# Side-chain variants of a nanobody against a DUF3820 family protein

The target is a bacterial protein of the DUF3820 family. Its binding site is a mostly helical surface, with leucine and isoleucine side chains among charged and polar ones, together with a loop at the N-terminus.

Target sequence: MLPDKQFLIDLAHTKMPYGKYKDRYLIDLPEYYVVWYHSKGFPKGKLGIMLEQVYELKLNGLEELIRNIKKQYPKKSIKKSFEN

Starting nanobody (VHH) sequence: EVQLVESGGGVVQPGGSLRLSCAASGFTVKATPMYWYRQAAGIERELIASIPFVSYTRYVDSVKGRFTISRDNSENTMYLQMNSLRAEDTGLYYCTAIVYIPDSGGNLVFRDYWGQGTLVTVSS

Predicted complex (target, then binder):
């Protein structure tokens, strides 16, 4: 899978699906945790590619790019005025 | 003003090599998501190589091991080194970038930019 623009938008909105930091946005994972994944190997699939990008972004001090993408491309509002 | 200008296309024999260049102006290529697409006649454009930030490059399987995407920050240029070319590599090659730049209202936005393309023909 090649990271394109939609992949970057998806990355900005993705939360960790398991582990110590479950439900935290990937870009907000602590650096040491992402470094640990780098050393042991990233998971297969889209999550692993996203974590690989997060590792590179943190290593180069570029997290702000993803945070700006999240602001510019908000997820469709899921919170309706009801749970209804 | 943002511009991307491809060059380096041409006619080459199967097994040959070409190096495509994508000269950028109006933004710096450093840490800018950039990509190579190709389009053969009668087919949709295909994303073939990406360099989204610094060093983690990715390729479609059909070019992996033969093509290398890179950039030279001092010349503000992205490259595609194409080796072991095959007839199926024939097509129009485009470079693209996702650039963080002010819109007409002064708000910073990510915008897609495309070059005009450079033609690669692999024929015996």
């Amino acid at each position: 899978m090649l990271p394109d623009k939609q992949f970057l938008i998806d990355l900005a909105h993705t939360k960790m699906p398991y582990g110590k930091y479950k439900d935290r946005y990937l870009i907000d994972l602590p650096e040491y945790y992402v470094v640990w994944y780098h050393s042991k190997g990233f998971p297969k699939g889209k999550l692993g590619i996203m974590l690989e990008q997060v590792y590179e972004l943190k290593l180069n001090g570029l997290e702000e790019l993803i945070r700006n993408i999240k602001k510019q491309y908000p997820k469709k509002s899921i919170k309706k005025s009801f749970e209804n | 003003e943002v511009q991307l200008v491809e060059s380096g296309g041409g006619v080459v024999q199967p097994g040959g090599s070409l190096r495509l260049s994508c000269a950028a102006s109006g933004f710096t290529v450093k840490a800018t998501p950039m990509y190579w697409y190709r389009q053969a006649a009668g087919i949709e454009r295909e994303l073939i190589a990406s360099i989204p930030f610094v060093s983690y490059t990715r390729y479609v399987d059909s070019v992996k091991g033969r093509f290398t995407i890179s950039r030279d920050n001092s010349e503000n240029t992205m490259y595609l080194q194409m080796n072991s070319l095959r007839a199926e590599d024939t097509g129009l090659y485009y470079c693209t970038a996702i650039v963080y730049i002010p819109d007409s209202g002064g708000n910073l936005v990510f915008r897609d930019y495309w070059g005009q393309g450079t033609l690669v023909t692999v024929s015996s």

All structures and binding outcomes here are computed predictions rather than measurements. Residues are numbered sequentially along each chain, without an antibody numbering scheme.

In the starting model, the binder's CDR1 touches target Pro3, Asp4, Leu8 and Leu62. CDR2 lies along the helix bearing target Glu52 and Glu56, while CDR3 reaches target Lys5 and the helix from Leu65 to Gln72. Each design makes one binder mutation in the parent sequence, meaning the best sequence so far, and is compared with it.

1. S55Y replaces a CDR2 serine that hydrogen-bonds to target Glu56 through both backbone and side chain. Bearing this mutation, the binder is predicted to bind with about the same strength. The new tyrosine keeps only the backbone bond, which suggests that the serine hydroxyl contributes little. The parent sequence is unchanged.

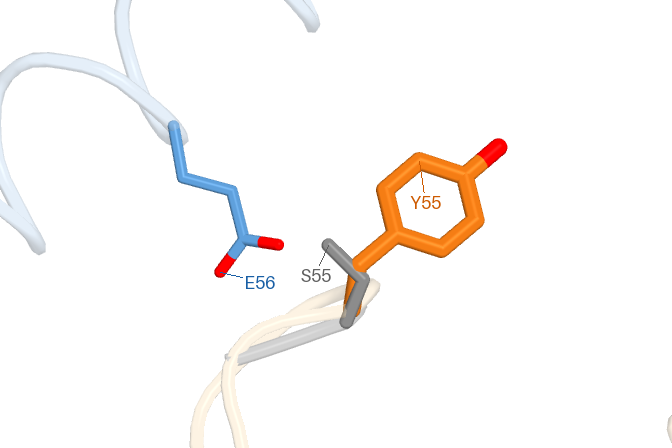
S55Y beside target Glu56, with the old side chain in gray, the new one in orange and the target in blue. The close-ups each come from a single predicted structure, whose polar contacts are dashed; only those that persist from model to model count as bonds in the text.

2. Y56L changes the next CDR2 residue, which hydrogen-bonds to target His38, rests against target Glu52, Tyr55 and Glu56, and makes a backbone bond to Glu56. The prediction is enhanced binding. Leucine keeps the backbone bond and lies against target Glu52, Gln53 and Glu56. Its compact side chain probably fits this helix well enough to outweigh the loss of the His38 bond and of one from binder Tyr35 to target Pro3. Y56L is carried forward.

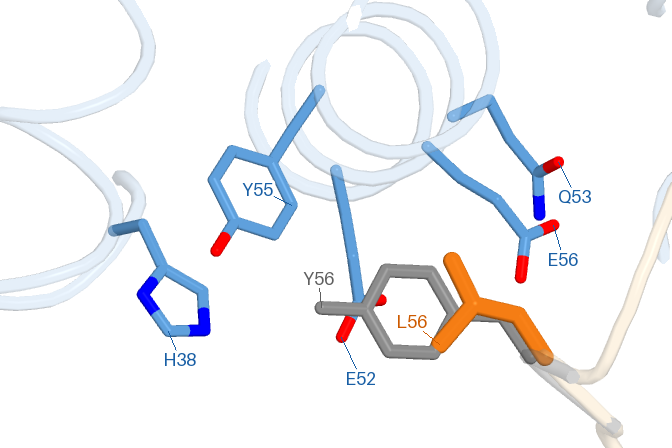
Y56L with target His38, Glu52, Gln53, Tyr55 and Glu56.

3. I98F alters a CDR3 isoleucine that leans on target Lys5. The mutation seems to enhance modelled affinity. Phenylalanine retains Lys5 and also reaches target Ile69 and Tyr73, so the ring likely covers nonpolar surface beyond the reach of isoleucine. Elsewhere, binder Ser50 gains a hydrogen bond to the backbone of target Pro3, while binder Pro52 leaves Pro3 and binder Val109 leaves target Gln72. I98F joins the parent sequence.

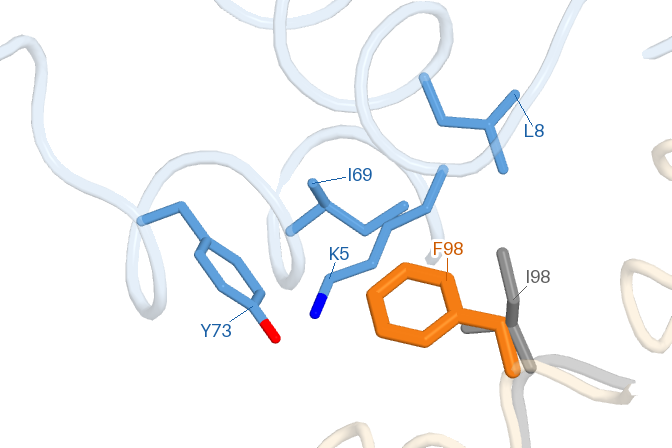
I98F with target Lys5, Leu8, Ile69 and Tyr73.

4. F110T replaces a CDR3 phenylalanine that covers target Leu65, Asn68 and Ile69 and bonds through its backbone to target Gln72. The mutation reduces predicted affinity. Threonine keeps the backbone bond and adds hydrogen bonds to target Gln72 and Tyr73, but the ring's packing is gone and binder Phe98 loses Ile69. The polar contacts apparently cannot make up for the uncovered hydrophobic surface, and Phe110 stays.

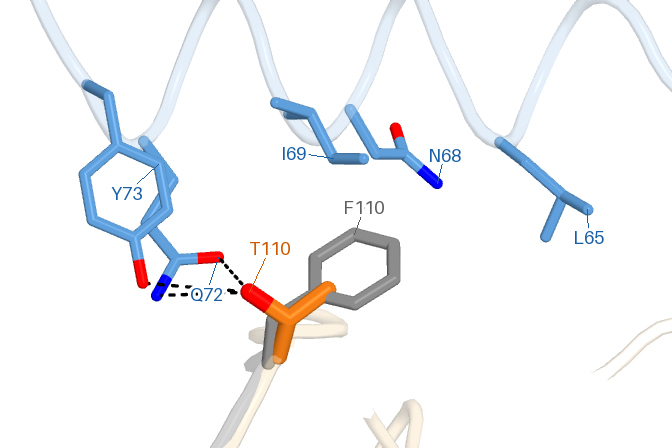
F110T with target Leu65, Asn68, Ile69, Gln72 and Tyr73.

5. P33L changes a CDR1 proline that sits against target Leu8. Compared with the parent sequence, it is predicted to reduce affinity sharply. Leucine touches both Leu8 and target Asp4, but binder Phe53 loses target Gln53 and binder Val54 loses its backbone bond to target Glu56. Proline's small, rigid ring may hold CDR1 in a shape that lets CDR2 settle beside it. Pro33 is retained.

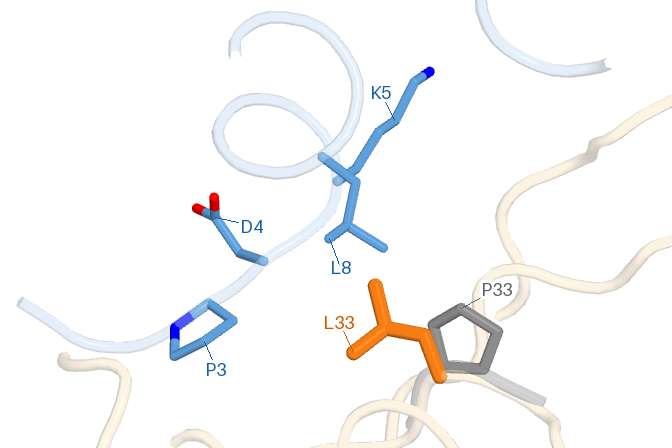
P33L with target Pro3, Asp4, Lys5 and Leu8.

6. Y59F removes the hydroxyl from a CDR2 tyrosine that only grazes target Leu2. In the model, this design engages the target about as strongly as the parent sequence. Phenylalanine makes the same glancing contact, so the hydroxyl appears to have no role at the interface. The mutation is not kept.

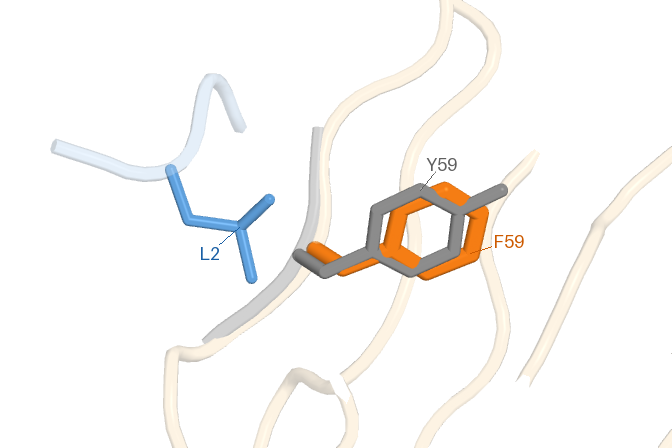
Y59F beside target Leu2.

7. Y59I exchanges the same tyrosine, at the fringe of target Leu2, for a branched aliphatic residue. With this mutation, the binder is expected to bind with much the same strength. Isoleucine also just brushes Leu2, while binder Pro52 regains target Pro3 and binder Ala31 loses target Leu62. An aromatic ring seems unnecessary at so peripheral a position, but Tyr59 remains.

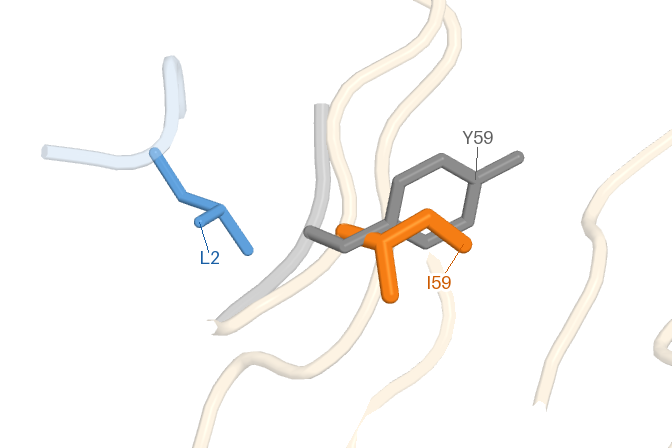
Y59I beside target Leu2.

8. S55H puts histidine in place of the serine whose backbone and hydroxyl both bond to target Glu56. The prediction is essentially no change in binding. Histidine preserves the backbone bond alone, and binder Leu56 no longer rests on Glu56. As with tyrosine, the main-chain interaction seems sufficient. The parent sequence keeps serine.

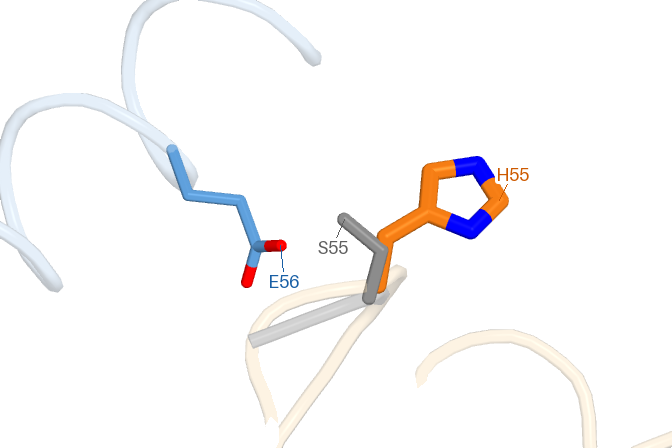
S55H beside target Glu56.

9. R58K alters a CDR2 arginine that lies across target Pro3 and Ile49 and forms a salt bridge with target Glu52. The mutation seems to leave computed affinity intact. Lysine keeps the salt bridge and the Pro3 contact but gives up Ile49, which therefore appears to add little. Arg58 stays.

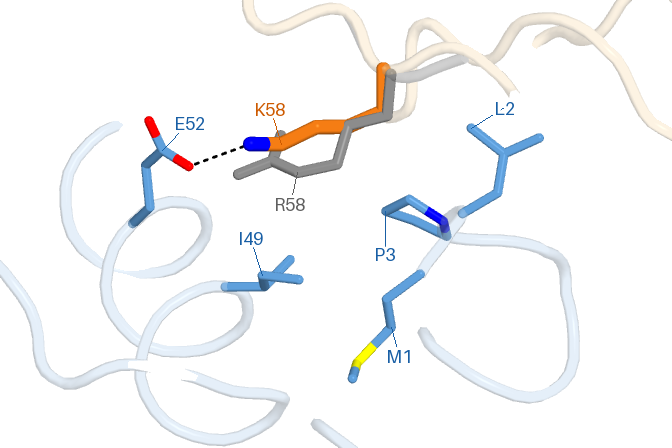
R58K with target Met1, Leu2, Pro3, Ile49 and Glu52.

10. S55N introduces an amide where serine makes its backbone and side-chain bonds to target Glu56. The mutation lowers predicted affinity. Asparagine holds no stable contact with the target, and binder Val54 loses its own backbone bond to Glu56. Binder Ala31 and Phe53 also part from target Leu62 and Gln53, respectively. Since the larger tyrosine and histidine are tolerated, an altered loop conformation is a likelier cause than bulk. The design is set aside.

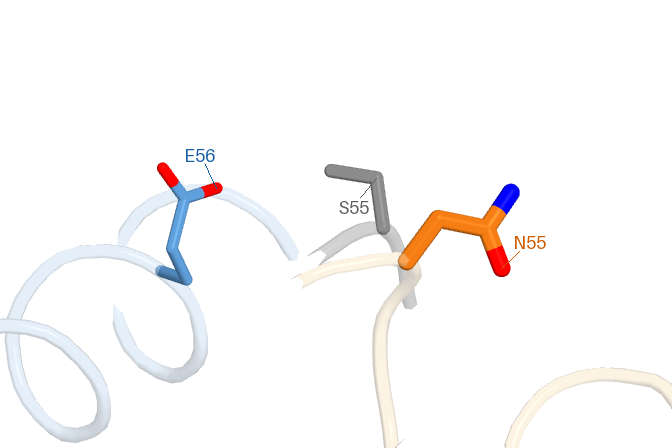
S55N beside target Glu56.

11. S55Y again replaces the serine bonded to target Glu56, now in a binder carrying Leu56 and Phe98. Relative to this parent sequence, it is predicted to preserve affinity. Tyrosine maintains the backbone bond and also leans on Glu56, to no evident benefit. This fits a position that works mainly through its backbone, and serine is retained.

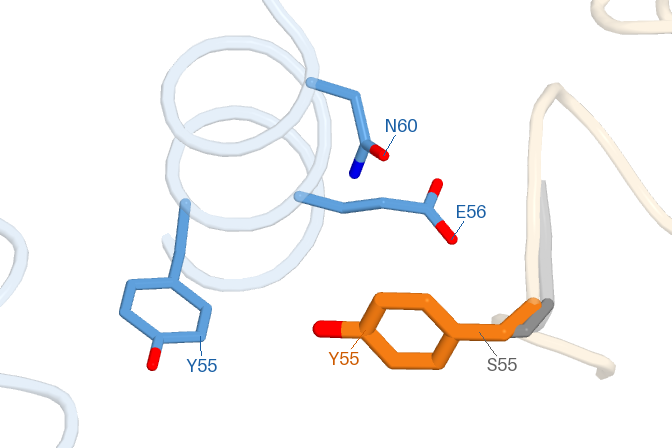
S55Y with target Tyr55, Glu56 and Asn60.

12. S50W places an indole ring where a CDR2 serine hydrogen-bonds to the backbone of target Pro3. This design is modelled as engaging the target less strongly than the parent sequence. Tryptophan presses against Pro3 without the bond, and binder Ala31 loses target Leu62. There may be too little room for the ring beside the target's N-terminal loop. Ser50 stays.

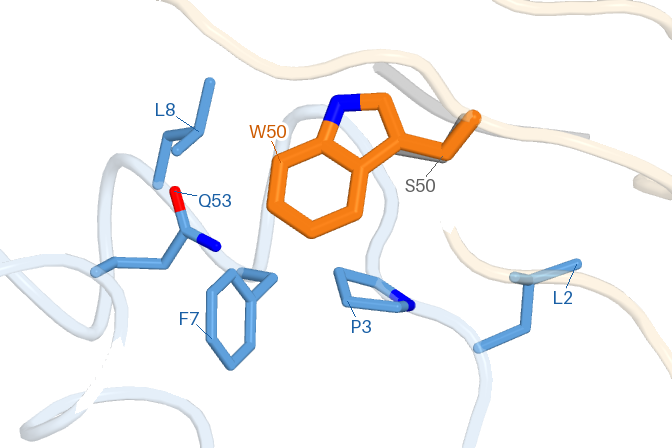
S50W with target Leu2, Pro3, Phe7, Leu8 and Gln53.

13. F53Q replaces a CDR2 phenylalanine nestled among target Leu8, Gln53, Leu57, Leu65 and Ile66. Bearing this mutation, the binder is predicted to bind less strongly. Glutamine retains only Leu57, binder Ser50 loses its bond to target Pro3, and binder Leu56 loses its packing against target Glu56. A flexible polar amide is probably a poor match for this largely hydrophobic patch. Phe53 is kept.

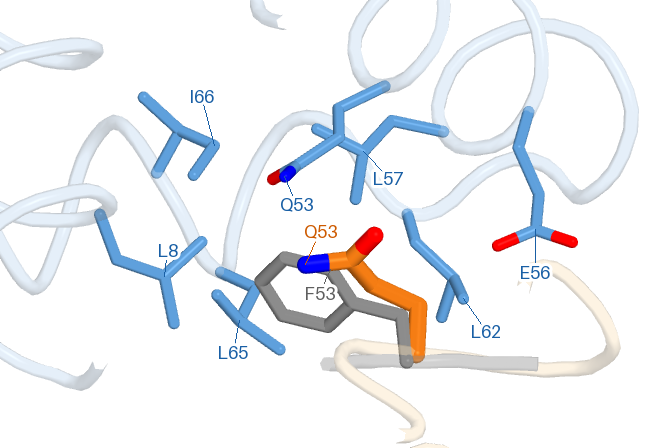
F53Q with target Leu8, Gln53, Glu56, Leu57, Leu62, Leu65 and Ile66.

14. S50R substitutes a long, charged side chain for the serine bonded to the backbone of target Pro3. The prediction is reduced binding. Arginine only skims target Pro3 and Phe7, while binder Ala31, Phe53 and Arg58 lose target Leu62, Gln53 and Pro3, respectively. As with tryptophan, a large residue here may push the binder out of position. The mutation is dropped.

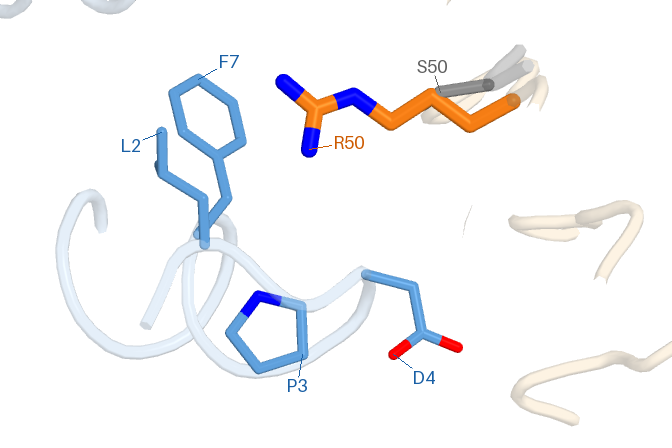
S50R with target Leu2, Pro3, Asp4 and Phe7.

15. A31Y enlarges a CDR1 alanine that touches target Leu62. The mutation seems to raise computed affinity. Tyrosine has the same partner, and its ring plausibly covers more of that leucine than a methyl group can, although the contacts alone do not establish this. Binder Val109 regains target Gln72, while the hydrogen bonds from binder Ser50 to target Pro3 and from binder Val54 to target Glu56 disappear. A31Y enters the parent sequence.

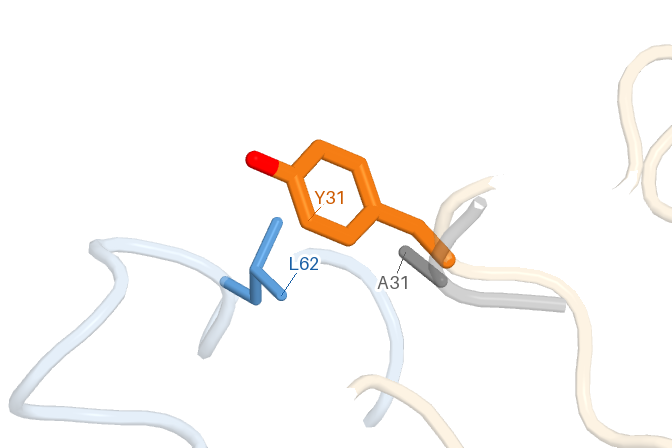
A31Y beside target Leu62.

16. L56G removes the side chain of a leucine that now rests on target Glu52 and Gln53 and bonds through its backbone to target Glu56. The mutation reduces predicted affinity. Glycine makes no lasting contact, and binder Ser55 loses its backbone bond to Glu56 as well. Binder Phe53 and Phe110 separate from target Gln53 and Asn68, respectively. Lost packing and added flexibility probably loosen CDR2, so Leu56 remains.

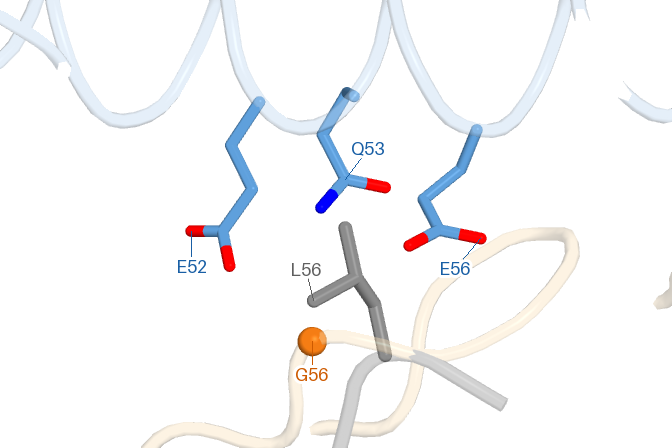
L56G with target Glu52, Gln53 and Glu56.

17. S50R is now made alongside Tyr31, in a parent sequence whose Ser50 only brushes target Leu2 and Pro3. It is predicted to reduce affinity greatly. Arginine lies against target Phe7, and binder Tyr35 gains a bond to the backbone of target Asp4. However, binder Leu56 loses its backbone bond to target Glu56, and binder Phe53 and Arg58 again lose target Gln53 and Pro3. Because serine has no hydrogen bond to forfeit here, arginine's bulk or charge is the likely cause. Ser50 is retained.

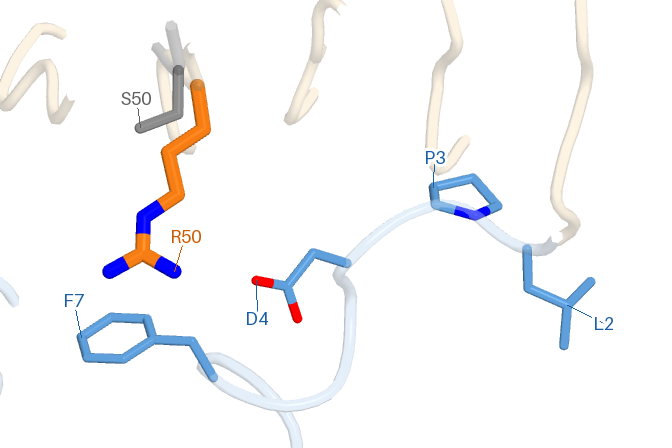
S50R with target Leu2, Pro3, Asp4 and Phe7.

18. F110I replaces the phenylalanine that spans target Leu65, Asn68 and Ile69 and makes a backbone bond to target Gln72. This design is computed to engage the target about as strongly as the parent sequence. Isoleucine keeps that bond and fits against target Ile69, Gln72 and Tyr73. Binder Phe98 loses Ile69 and binder Tyr100 loses Asn68, while binder Tyr35 and Thr96 pick up target Lys5. The contrast with threonine suggests that hydrophobic character matters more here than aromaticity. Phe110 stays.

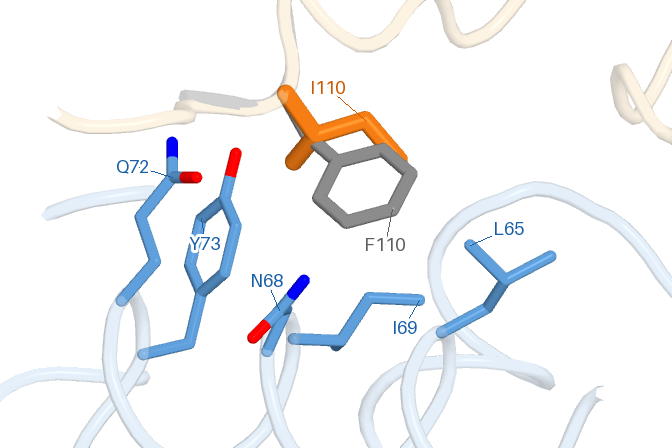
F110I with target Leu65, Asn68, Ile69, Gln72 and Tyr73.

19. R58S shortens the arginine that contacts target Pro3 and Ile49 and pairs with target Glu52. Bearing this mutation, the binder is predicted to bind with roughly unchanged strength. Serine touches only Pro3, and binder Ser50 recovers its bond to that residue's backbone. The salt bridge appears dispensable, perhaps because water competes for its charges or the recovered bond compensates. The parent sequence stands.

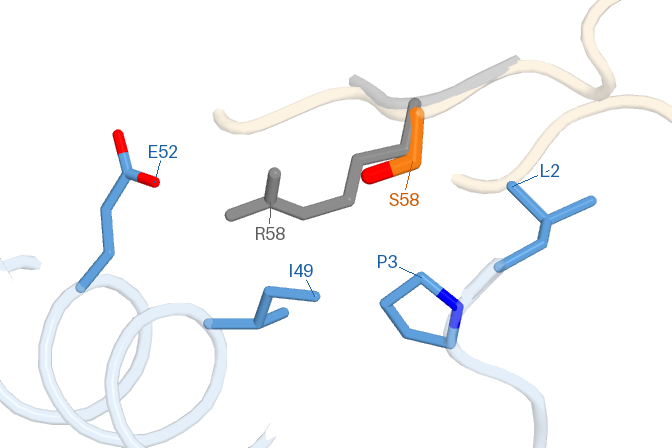
R58S with target Leu2, Pro3, Ile49 and Glu52.

The best design of the series combines A31Y, Y56L and I98F, and it is predicted to bind far more strongly than the starting nanobody.

Final sequence: EVQLVESGGGVVQPGGSLRLSCAASGFTVKYTPMYWYRQAAGIERELIASIPFVSLTRYVDSVKGRFTISRDNSENTMYLQMNSLRAEDTGLYYCTAFVYIPDSGGNLVFRDYWGQGTLVTVSS

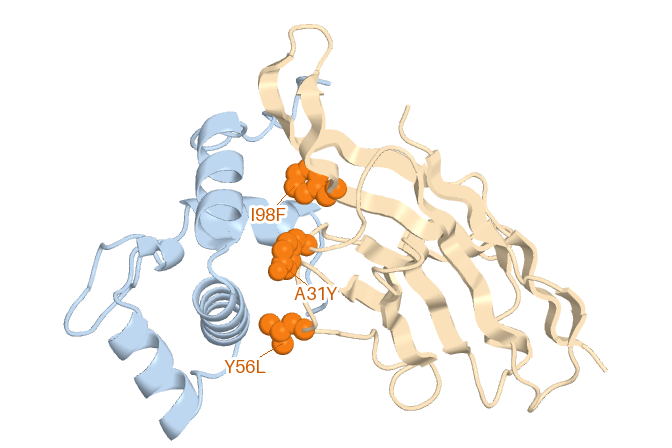
The whole final complex, with the target in pale blue, the binder in pale orange and the side chains that differ from the start as orange spheres.

For this target, the predictions favor hydrophobic packing from all three CDRs. They prefer binder Phe53 in the patch formed by target Leu8, Leu57, Leu65 and Ile66, and binder Leu56 against target Glu52 and Gln53. They also favor binder Tyr31 over target Leu62, and binder Phe98 across target Lys5, Ile69 and Tyr73. Binder position 110 suits a substantial nonpolar residue near target Ile69, either phenylalanine or isoleucine.

In support of this packing, the predictions favor proline at binder position 33, a small residue such as serine at 50, and CDR2 backbone hydrogen bonds to target Glu56. Binder positions 58 and 59 tolerate the substitutions tried, and 55 accepts serine, tyrosine or histidine. The predictions argue against polar replacements at binder positions 53 and 110, leucine at 33, bulky residues at 50, asparagine at 55 and glycine at 56.